# Fitting a nanobody to the helical surface of SlyB

How does a binder grip a surface where charged and greasy side chains sit side by side? On SlyB from Sphingobacteriaceae, two helical stretches placed aspartate and lysine among tyrosine, leucine, alanine and methionine. A nanobody had to cover the nonpolar patches without stranding polar groups away from water. All structures and binding effects here were computed, not measured, and may be mistaken.

Target sequence: MLKNKIKAALCAFTVTTLAFAGCASGQNYDTPADTVKLNKEYSELTSDIKDLNAKLVTAQNKTSGYQSKESSSARDAMSAAQESKETASTATNGNVSDSKKAMRQAKKANNKANEAEDAADDQKENSKDITDLNKKIEKKKERLSNLDKQKAAIMAQVASPTDN

Starting nanobody: QVQLQESGGGLVQPGGSLRLSCAASGSGLELFVLGWYRQDPGKGRELVALINFLRRTNYAGSVKGRFTISRDNAKNTVYLEMSSLKPEDTAVYYCNAFPYDDPEPFNLFWGQGTQVTVSS

Computed backbone of the complex, before any changes:
């Protein structure tokens, strides 16, 4: 608490009009003493973006497979449902053997319906993962750009044409 | 390590345009944040524009919409295209590069500067 107020007062002395605009979006780095912490956050963000991009590429590479499995499992479920309807009709007119076949086809149709539902859910989840990853990456890139500006302002404070 | 050399400054009338270039030697710029600063005599340097290694840009409010920063990593060069120039844009313009992940907080590189004068 007290250390933050002391830093805020020093920040207000050197960057009063600009520091308040930046503080709303996260840690604000205003002085040369802050550059170690700034560089640490910068490195963490860069590493995070790299990791998120790898996850994004993985999810994107799975998209055609999930779409194909969703389509094929839906077709399989429709075929099994049709076969179950046909064997059920036969069982109302037939014998014990026809009734056992109808039961097997009903179980197959139920299993195929469950598989189609799971495949549809998997595709939806992958699509949502891609959307969420893109949002996380863009937010971190925005923070990087903000840190670039903060570091540039700090470097301008310490730079002098005669000190080259 | 890295040496930076600005060029393209000069005298121009209000409303005119200039293109500043900053060529790097000694090392590639791919992993650097690159920038243009300007300075009046007796004052500190003011940030004008930045471009990071992901090509995201930042501009000072006074130049936004009039200046454009860009980078060509293959040529190790950063540019500042200035249009609709005003007398208050008169300054020495400096190119800067700093690595984004260097643990040394002041390991940064400056050019020698190029004068831009906007006067009728």

Numbering runs sequentially along each chain, not by an antibody scheme. Each mutant was compared with the parent sequence, the best design up to that point. Mutations always refer to the nanobody.

## 1. L50Y

Evaluating L50Y suggested much poorer binding to the target. In CDR2, L50 had rested against target D148 and A152, but the tyrosine mutant had no reliable binding pose. A long, rigid ring probably could not fit so close to the helix.

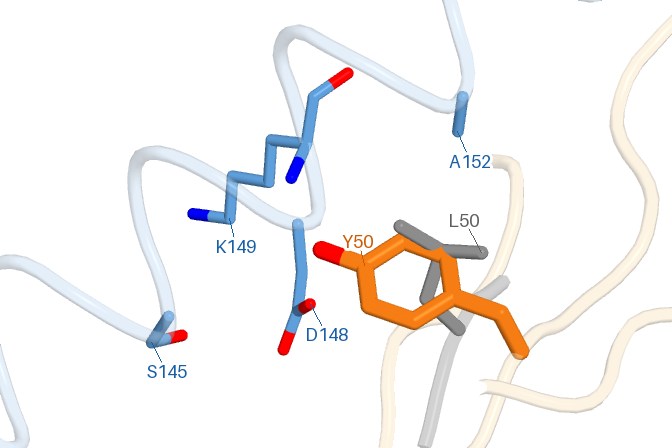
L50Y near target D148, K149 and A152, with the old side chain gray, the new one orange and target residues blue. Dashes in these pictures mark polar contacts in a single prediction; some don't hold up in repeat predictions, and the text doesn't count them.

## 2. R56Y

The R56Y form was predicted to grip the target about as tightly as the parent sequence. This CDR2 arginine had formed a salt bridge with target E138 and leaned on K141. Tyrosine lost the charge pair but touched target K141 and L144, apparently an even trade.

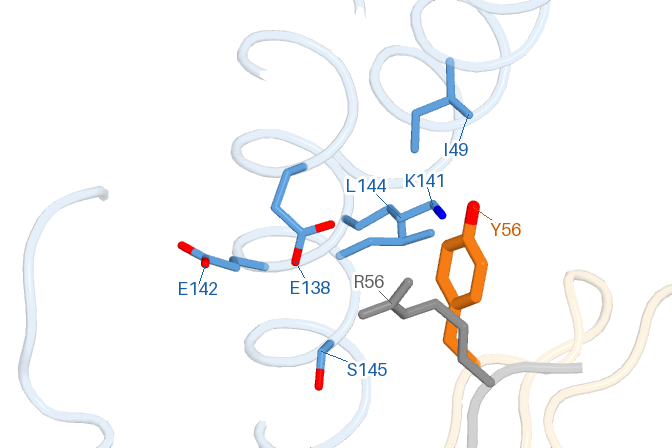
R56Y beside target E138, K141 and L144.

## 3. F53I/Y100W

The F53I/Y100W change seemed to do little to predicted binding. In CDR2, F53 had covered target Y42 and T46, whereas isoleucine made no lasting contact. In CDR3, tryptophan reached target T46 instead of tyrosine's partner, Y42. Both mutations may have been mild, or they may have offset each other.

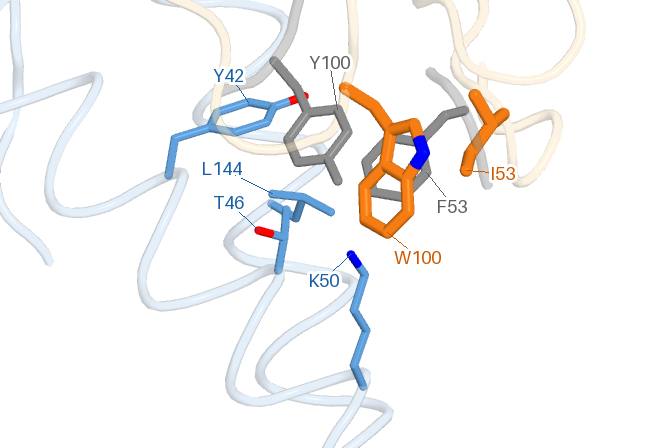
F53I/Y100W near target Y42 and T46.

## 4. F53L/F98R

With F53L/F98R in place, modelled binding was worse than for the parent sequence. F53 had lain against target Y42 and T46, and F98 of CDR3 against target K151. The mutant could not be placed with confidence. Arginine near a lysine may have been repelled, although neither mutation was isolated here.

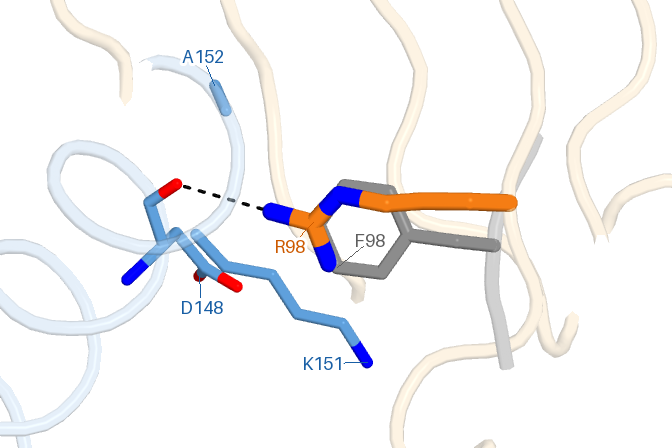
F98R near target D148, K151 and A152.

## 5. E30D/R56S

Consider E30D/R56S, which neither raised nor lowered predicted affinity appreciably. Position 30, in CDR1, had no steady hold on the target with either acid. Serine at 56 gave up both target E138 and K141, again suggesting that the salt bridge was dispensable. Exposed charge pairs often contribute little, because water competes for both partners.

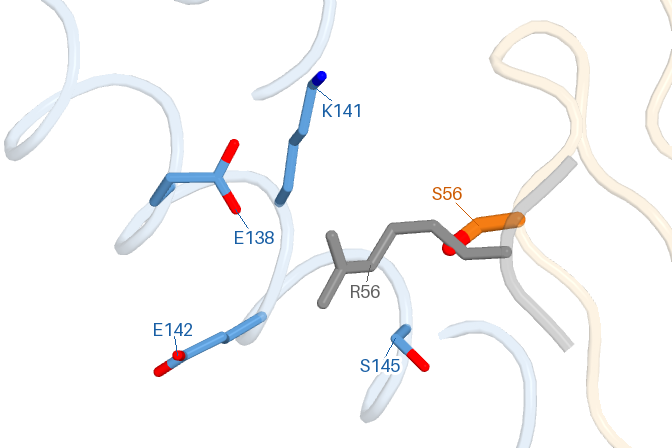
R56S beside target E138 and K141.

## 6. L50F/F98W

Edited by L50F/F98W, the nanobody was expected to bind less strongly. Both side chains grew, one facing target D148 and A152 and the other K151, and no convincing pose emerged. Crowding at position 50 would agree with L50Y, but the tryptophan could also have contributed.

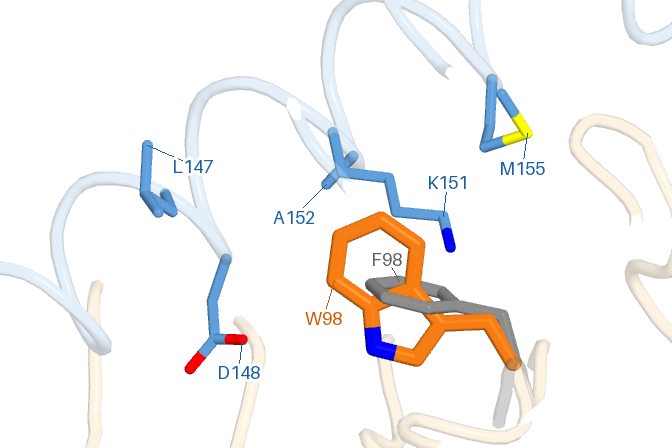
F98W, overlaid on the earlier design's pose, with target D148, K151, A152 and M155.

## 7. V33F

Assessing V33F pointed to far poorer predicted binding. The small CDR1 valine had sat against target D148, and phenylalanine left the complex without a dependable model. The ring was probably too bulky, and it offered no hydrogen bond to the neighboring carboxylate.

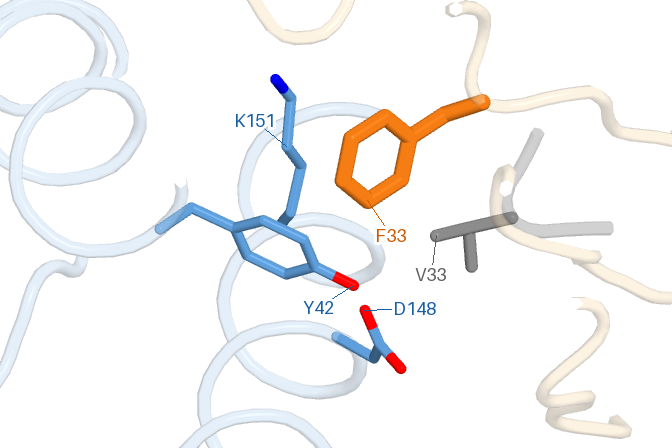
V33F near target Y42, D148 and K151.

## 8. R56L

The R56L form gripped the target more tightly in the prediction and became the parent sequence. Leucine gave up the salt bridge to target E138, stayed against K141 and added L144. A lysine's hydrocarbon stem and a leucine make plausible nonpolar partners. Tyrosine had reached the same pair without benefit, however, so the contacts alone did not explain leucine's advantage.

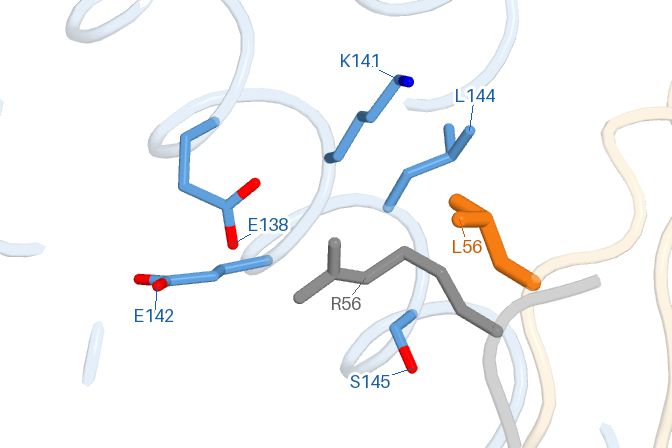
R56L beside target E138, K141 and L144.

## 9. N52R/T57S/L108I

The N52R/T57S/L108I change seemed to hurt predicted binding badly, leaving no trustworthy pose. In CDR2, N52 had hydrogen-bonded to target Y42 and D148, while T57 only grazed S145. In CDR3, L108 had covered target M155. Replacing a short, well-paired amide with a long arginine was the likeliest problem, though the three effects could not be separated.

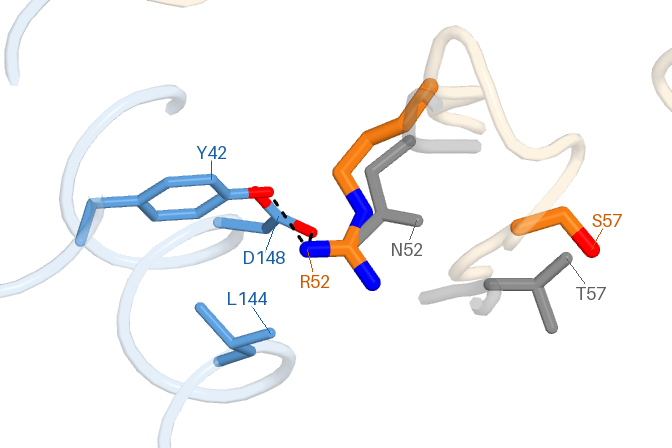
N52R/T57S near target Y42, L144 and D148.

## 10. L50I

With L50I in place, the target was predicted to be engaged about as well as before. Isoleucine kept leucine's contacts with target D148 and A152. The position apparently tolerated different branching in an aliphatic side chain of the same size. The parent sequence kept leucine.

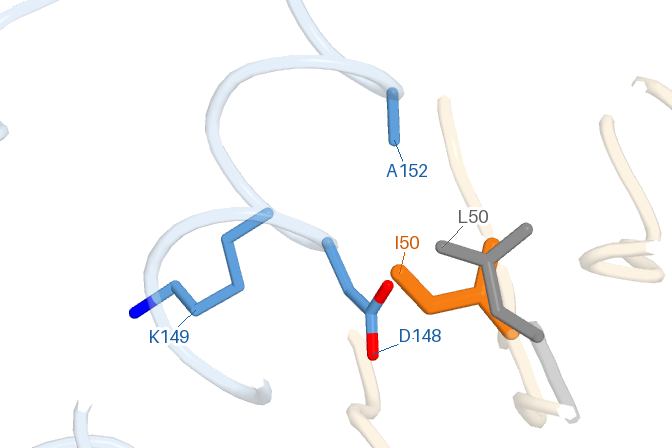
L50I facing target D148, K149 and A152.

## 11. Y100L

Consider Y100L, whose computed affinity fell below that of the parent sequence. Leucine still touched target Y42, as tyrosine had, so no lost partner accounted for the decline. A broad aromatic face may have covered this patch better than a branched chain could.

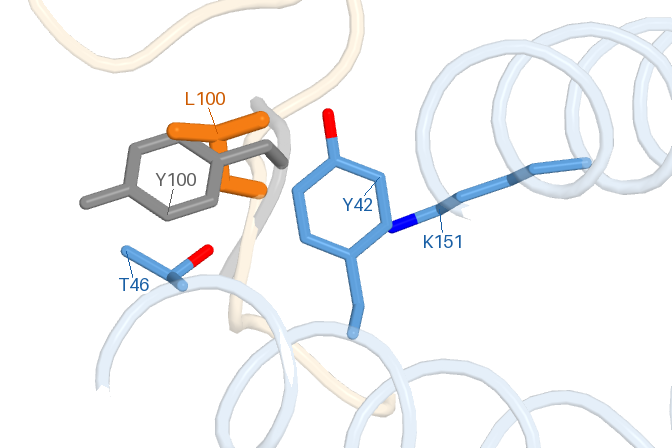
Y100L near target Y42, T46 and K151.

## 12. F53L

Given F53L alone, the nanobody was expected to bind about as strongly as the parent sequence. Leucine lost target T46 and only brushed Y42, but neighboring L54 settled against target I49 and L144, perhaps compensating. This cast suspicion on F98R in mutant 4, although the parent sequence had since changed.

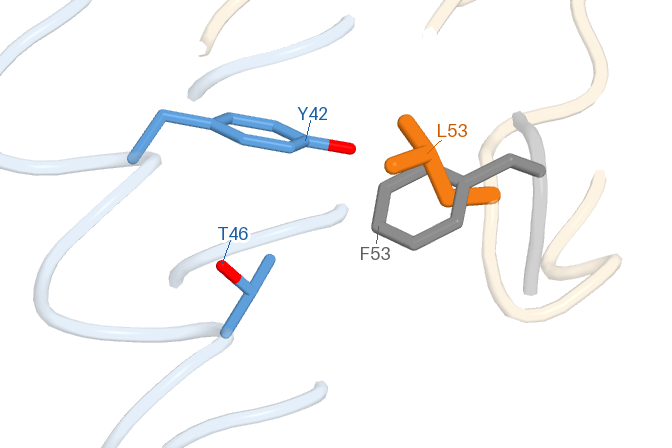
F53L beside target Y42 and T46.

## 13. V33T/N107L

Evaluating V33T/N107L suggested better binding in the model, and both mutations were carried forward. Valine had by now only skimmed target Y42 and D148. Threonine, similar in size but bearing a hydroxyl, pressed against D148 and hydrogen-bonded to it. Position 107, in CDR3, had no stable target contact before or after.

Elsewhere, nanobody Y37, L50 and Y100 gained contact with target A152, K149 and L38, respectively, while nanobody D102 lost a backbone hydrogen bond to target N39. The new bond to D148 was an appealing explanation, but N107L might have helped indirectly.

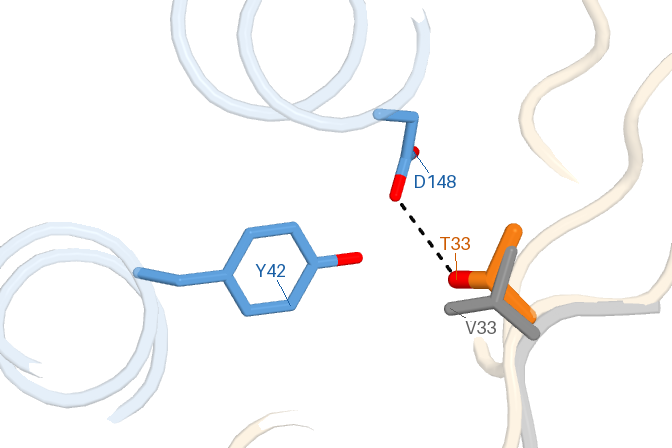
V33T near target Y42 and D148.

## 14. L54M/Y100W

The L54M/Y100W form was modelled as gripping the target about as tightly as the parent sequence. In CDR2, methionine rested on target I49, where leucine had only lightly touched I49 and L144. Tryptophan kept tyrosine's contacts with target L38, N39, Y42 and K151, added L147, and lay against D148 without the former hydrogen bond. Nanobody Y37 and F106 lost target A152 and P32, respectively, so the gains may have been cancelled out.

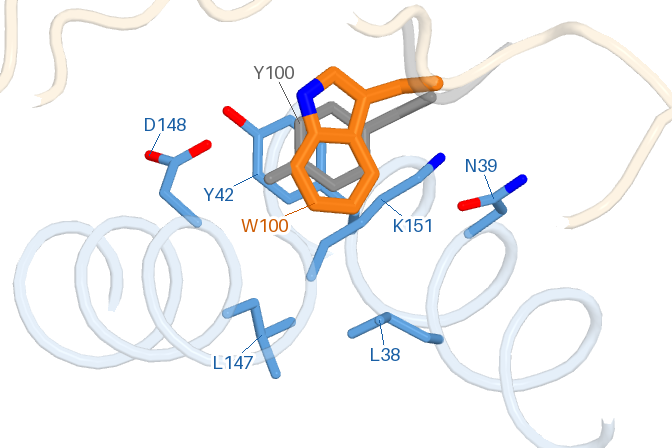
Y100W among target L38, N39, Y42, L147, D148 and K151.

## 15. L50Y/F98E/P99H

The L50Y/F98E/P99H change seemed to damage predicted binding severely, and no credible pose remained. L50 had contacted target D148, K149 and A152, and F98 had spanned K151, A152 and M155. The backbone of P99, in CDR3, had hydrogen-bonded to target K151. L50Y had been very unfavorable alone, so this mutant revealed little about the other two mutations.

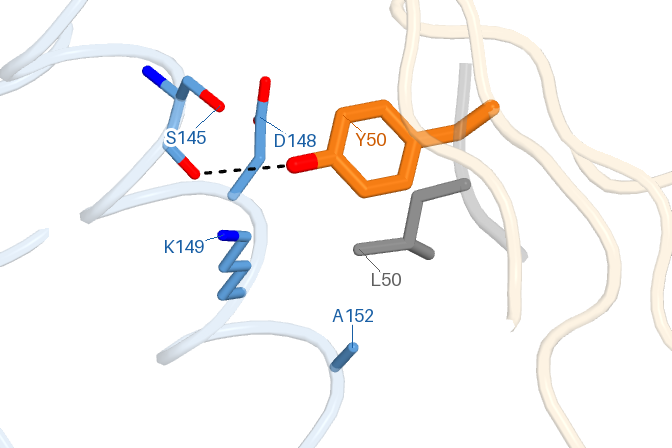
L50Y facing target D148, K149 and A152.

## 16. L31S/Y100F/F106L

With L31S/Y100F/F106L in place, predicted binding improved, and this mutant became the parent sequence. Position 31, in CDR1, made no steady target contact either way. F100 gave up tyrosine's hydrogen bond to target D148 but lay against it, along with L38, N39, Y42 and K151. L106, in CDR3, preserved contact with target P32 and T35, and the backbone of nanobody P105 gained a hydrogen bond to target K151.

The ring at 100 thus appeared to work without its hydroxyl. CDR3 may have seated more comfortably, but no single mutation could be credited.

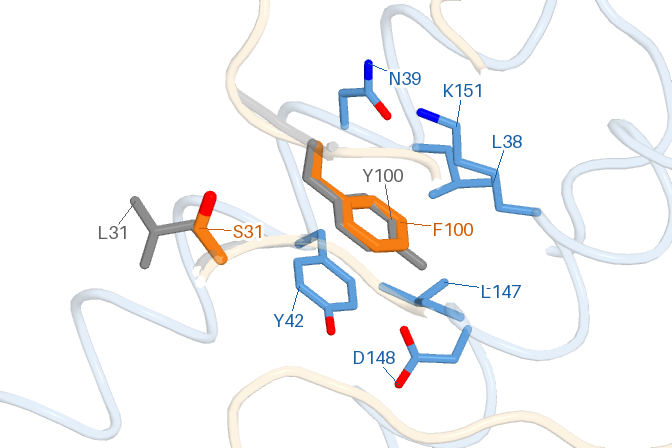
Y100F/L31S with target L38, N39, Y42, D148 and K151.

## 17. F98E/L106M

Consider F98E/L106M, which lowered predicted affinity sharply. Glutamate formed a salt bridge with target K151 and still touched M155, but lost A152. Methionine kept target P32 and exchanged T35 for V158. Nanobody T33 and Y37 lost their hydrogen bonds to target D148 and the A152 backbone, respectively, and L50 lost target K149. The new charge pair did not make up for these losses, which may have come from putting an acid on a largely nonpolar patch.

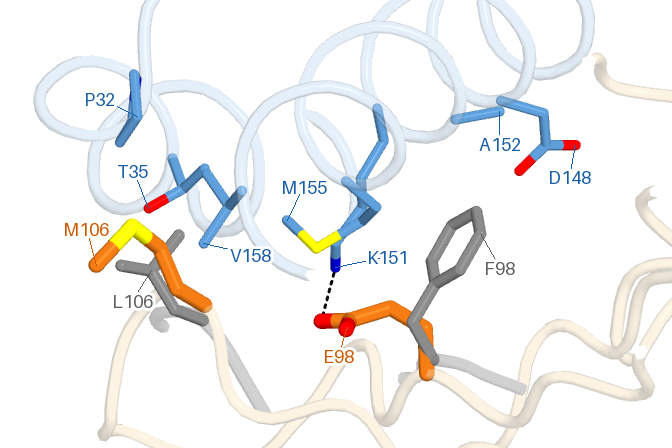
F98E/L106M with target P32, T35, K151, A152, M155 and V158.

## 18. L50E/N58Q/F98Y

Edited by L50E/N58Q/F98Y, the nanobody was expected to bind far less strongly, and its pose was uncertain. Glutamate replaced a leucine that had touched target D148, K149 and A152, risking repulsion from D148. Glutamine lengthened a CDR2 side chain that had hydrogen-bonded to the side chain and backbone of target S145. Tyrosine added a hydroxyl where F98 had met target K151, A152 and M155. Any of these could have contributed.

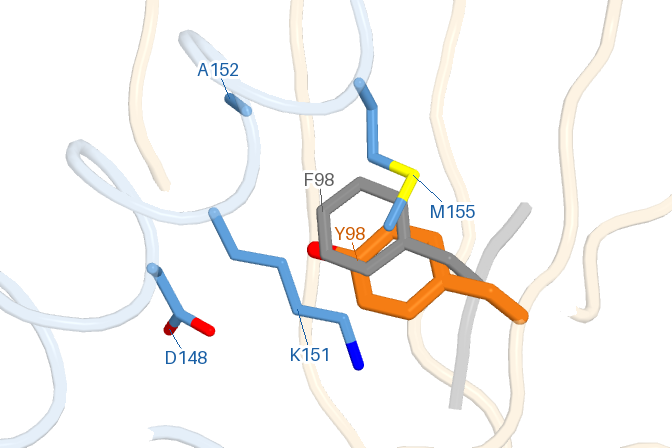
F98Y near target D148, K151, A152 and M155.

## What SlyB wants from a binder

The best design was mutant 16, carrying L31S/V33T/R56L/Y100F/F106L/N107L. It was predicted to bind far better than the starting nanobody, with a confidently modelled interface.

Final nanobody: QVQLQESGGGLVQPGGSLRLSCAASGSGLESFTLGWYRQDPGKGRELVALINFLRLTNYAGSVKGRFTISRDNAKNTVYLEMSSLKPEDTAVYYCNAFPFDDPEPLLLFWGQGTQVTVSS

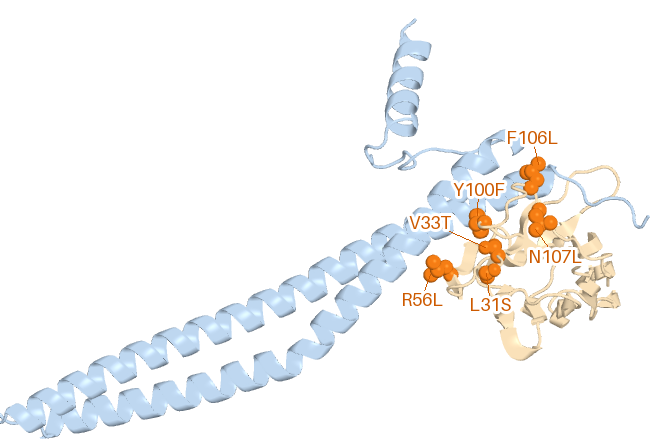
The final complex, with the target pale blue, the nanobody pale orange and side chains that differ from the start as orange spheres.

The predictions favored short polar side chains as hydrogen-bonding partners: nanobody T33 and N52 at target D148, and nanobody N58 at target S145. Around them, they favored leucine or isoleucine at 50 against target D148 and A152, leucine at 56 against target K141, and an aromatic ring at 100 against target Y42. The best design also kept F98 across target K151, A152 and M155, though that position was never varied alone.

In the same design, CDR3 backbone groups bonded to target K151, and nanobody L106 and L108 covered target P32, T35 and M155. Framework Y37 and L47 met target A152. Position 53 appeared more forgiving.

The predictions argued against aromatic bulk at 33 or 50 and against replacing the ring at 100 with leucine. Every mutant with a new charge at 50, 52 or 98 also fared worse, although always alongside other mutations. Overall, this surface appeared to reward close fit and well-placed hydrogen bonds more than salt bridges.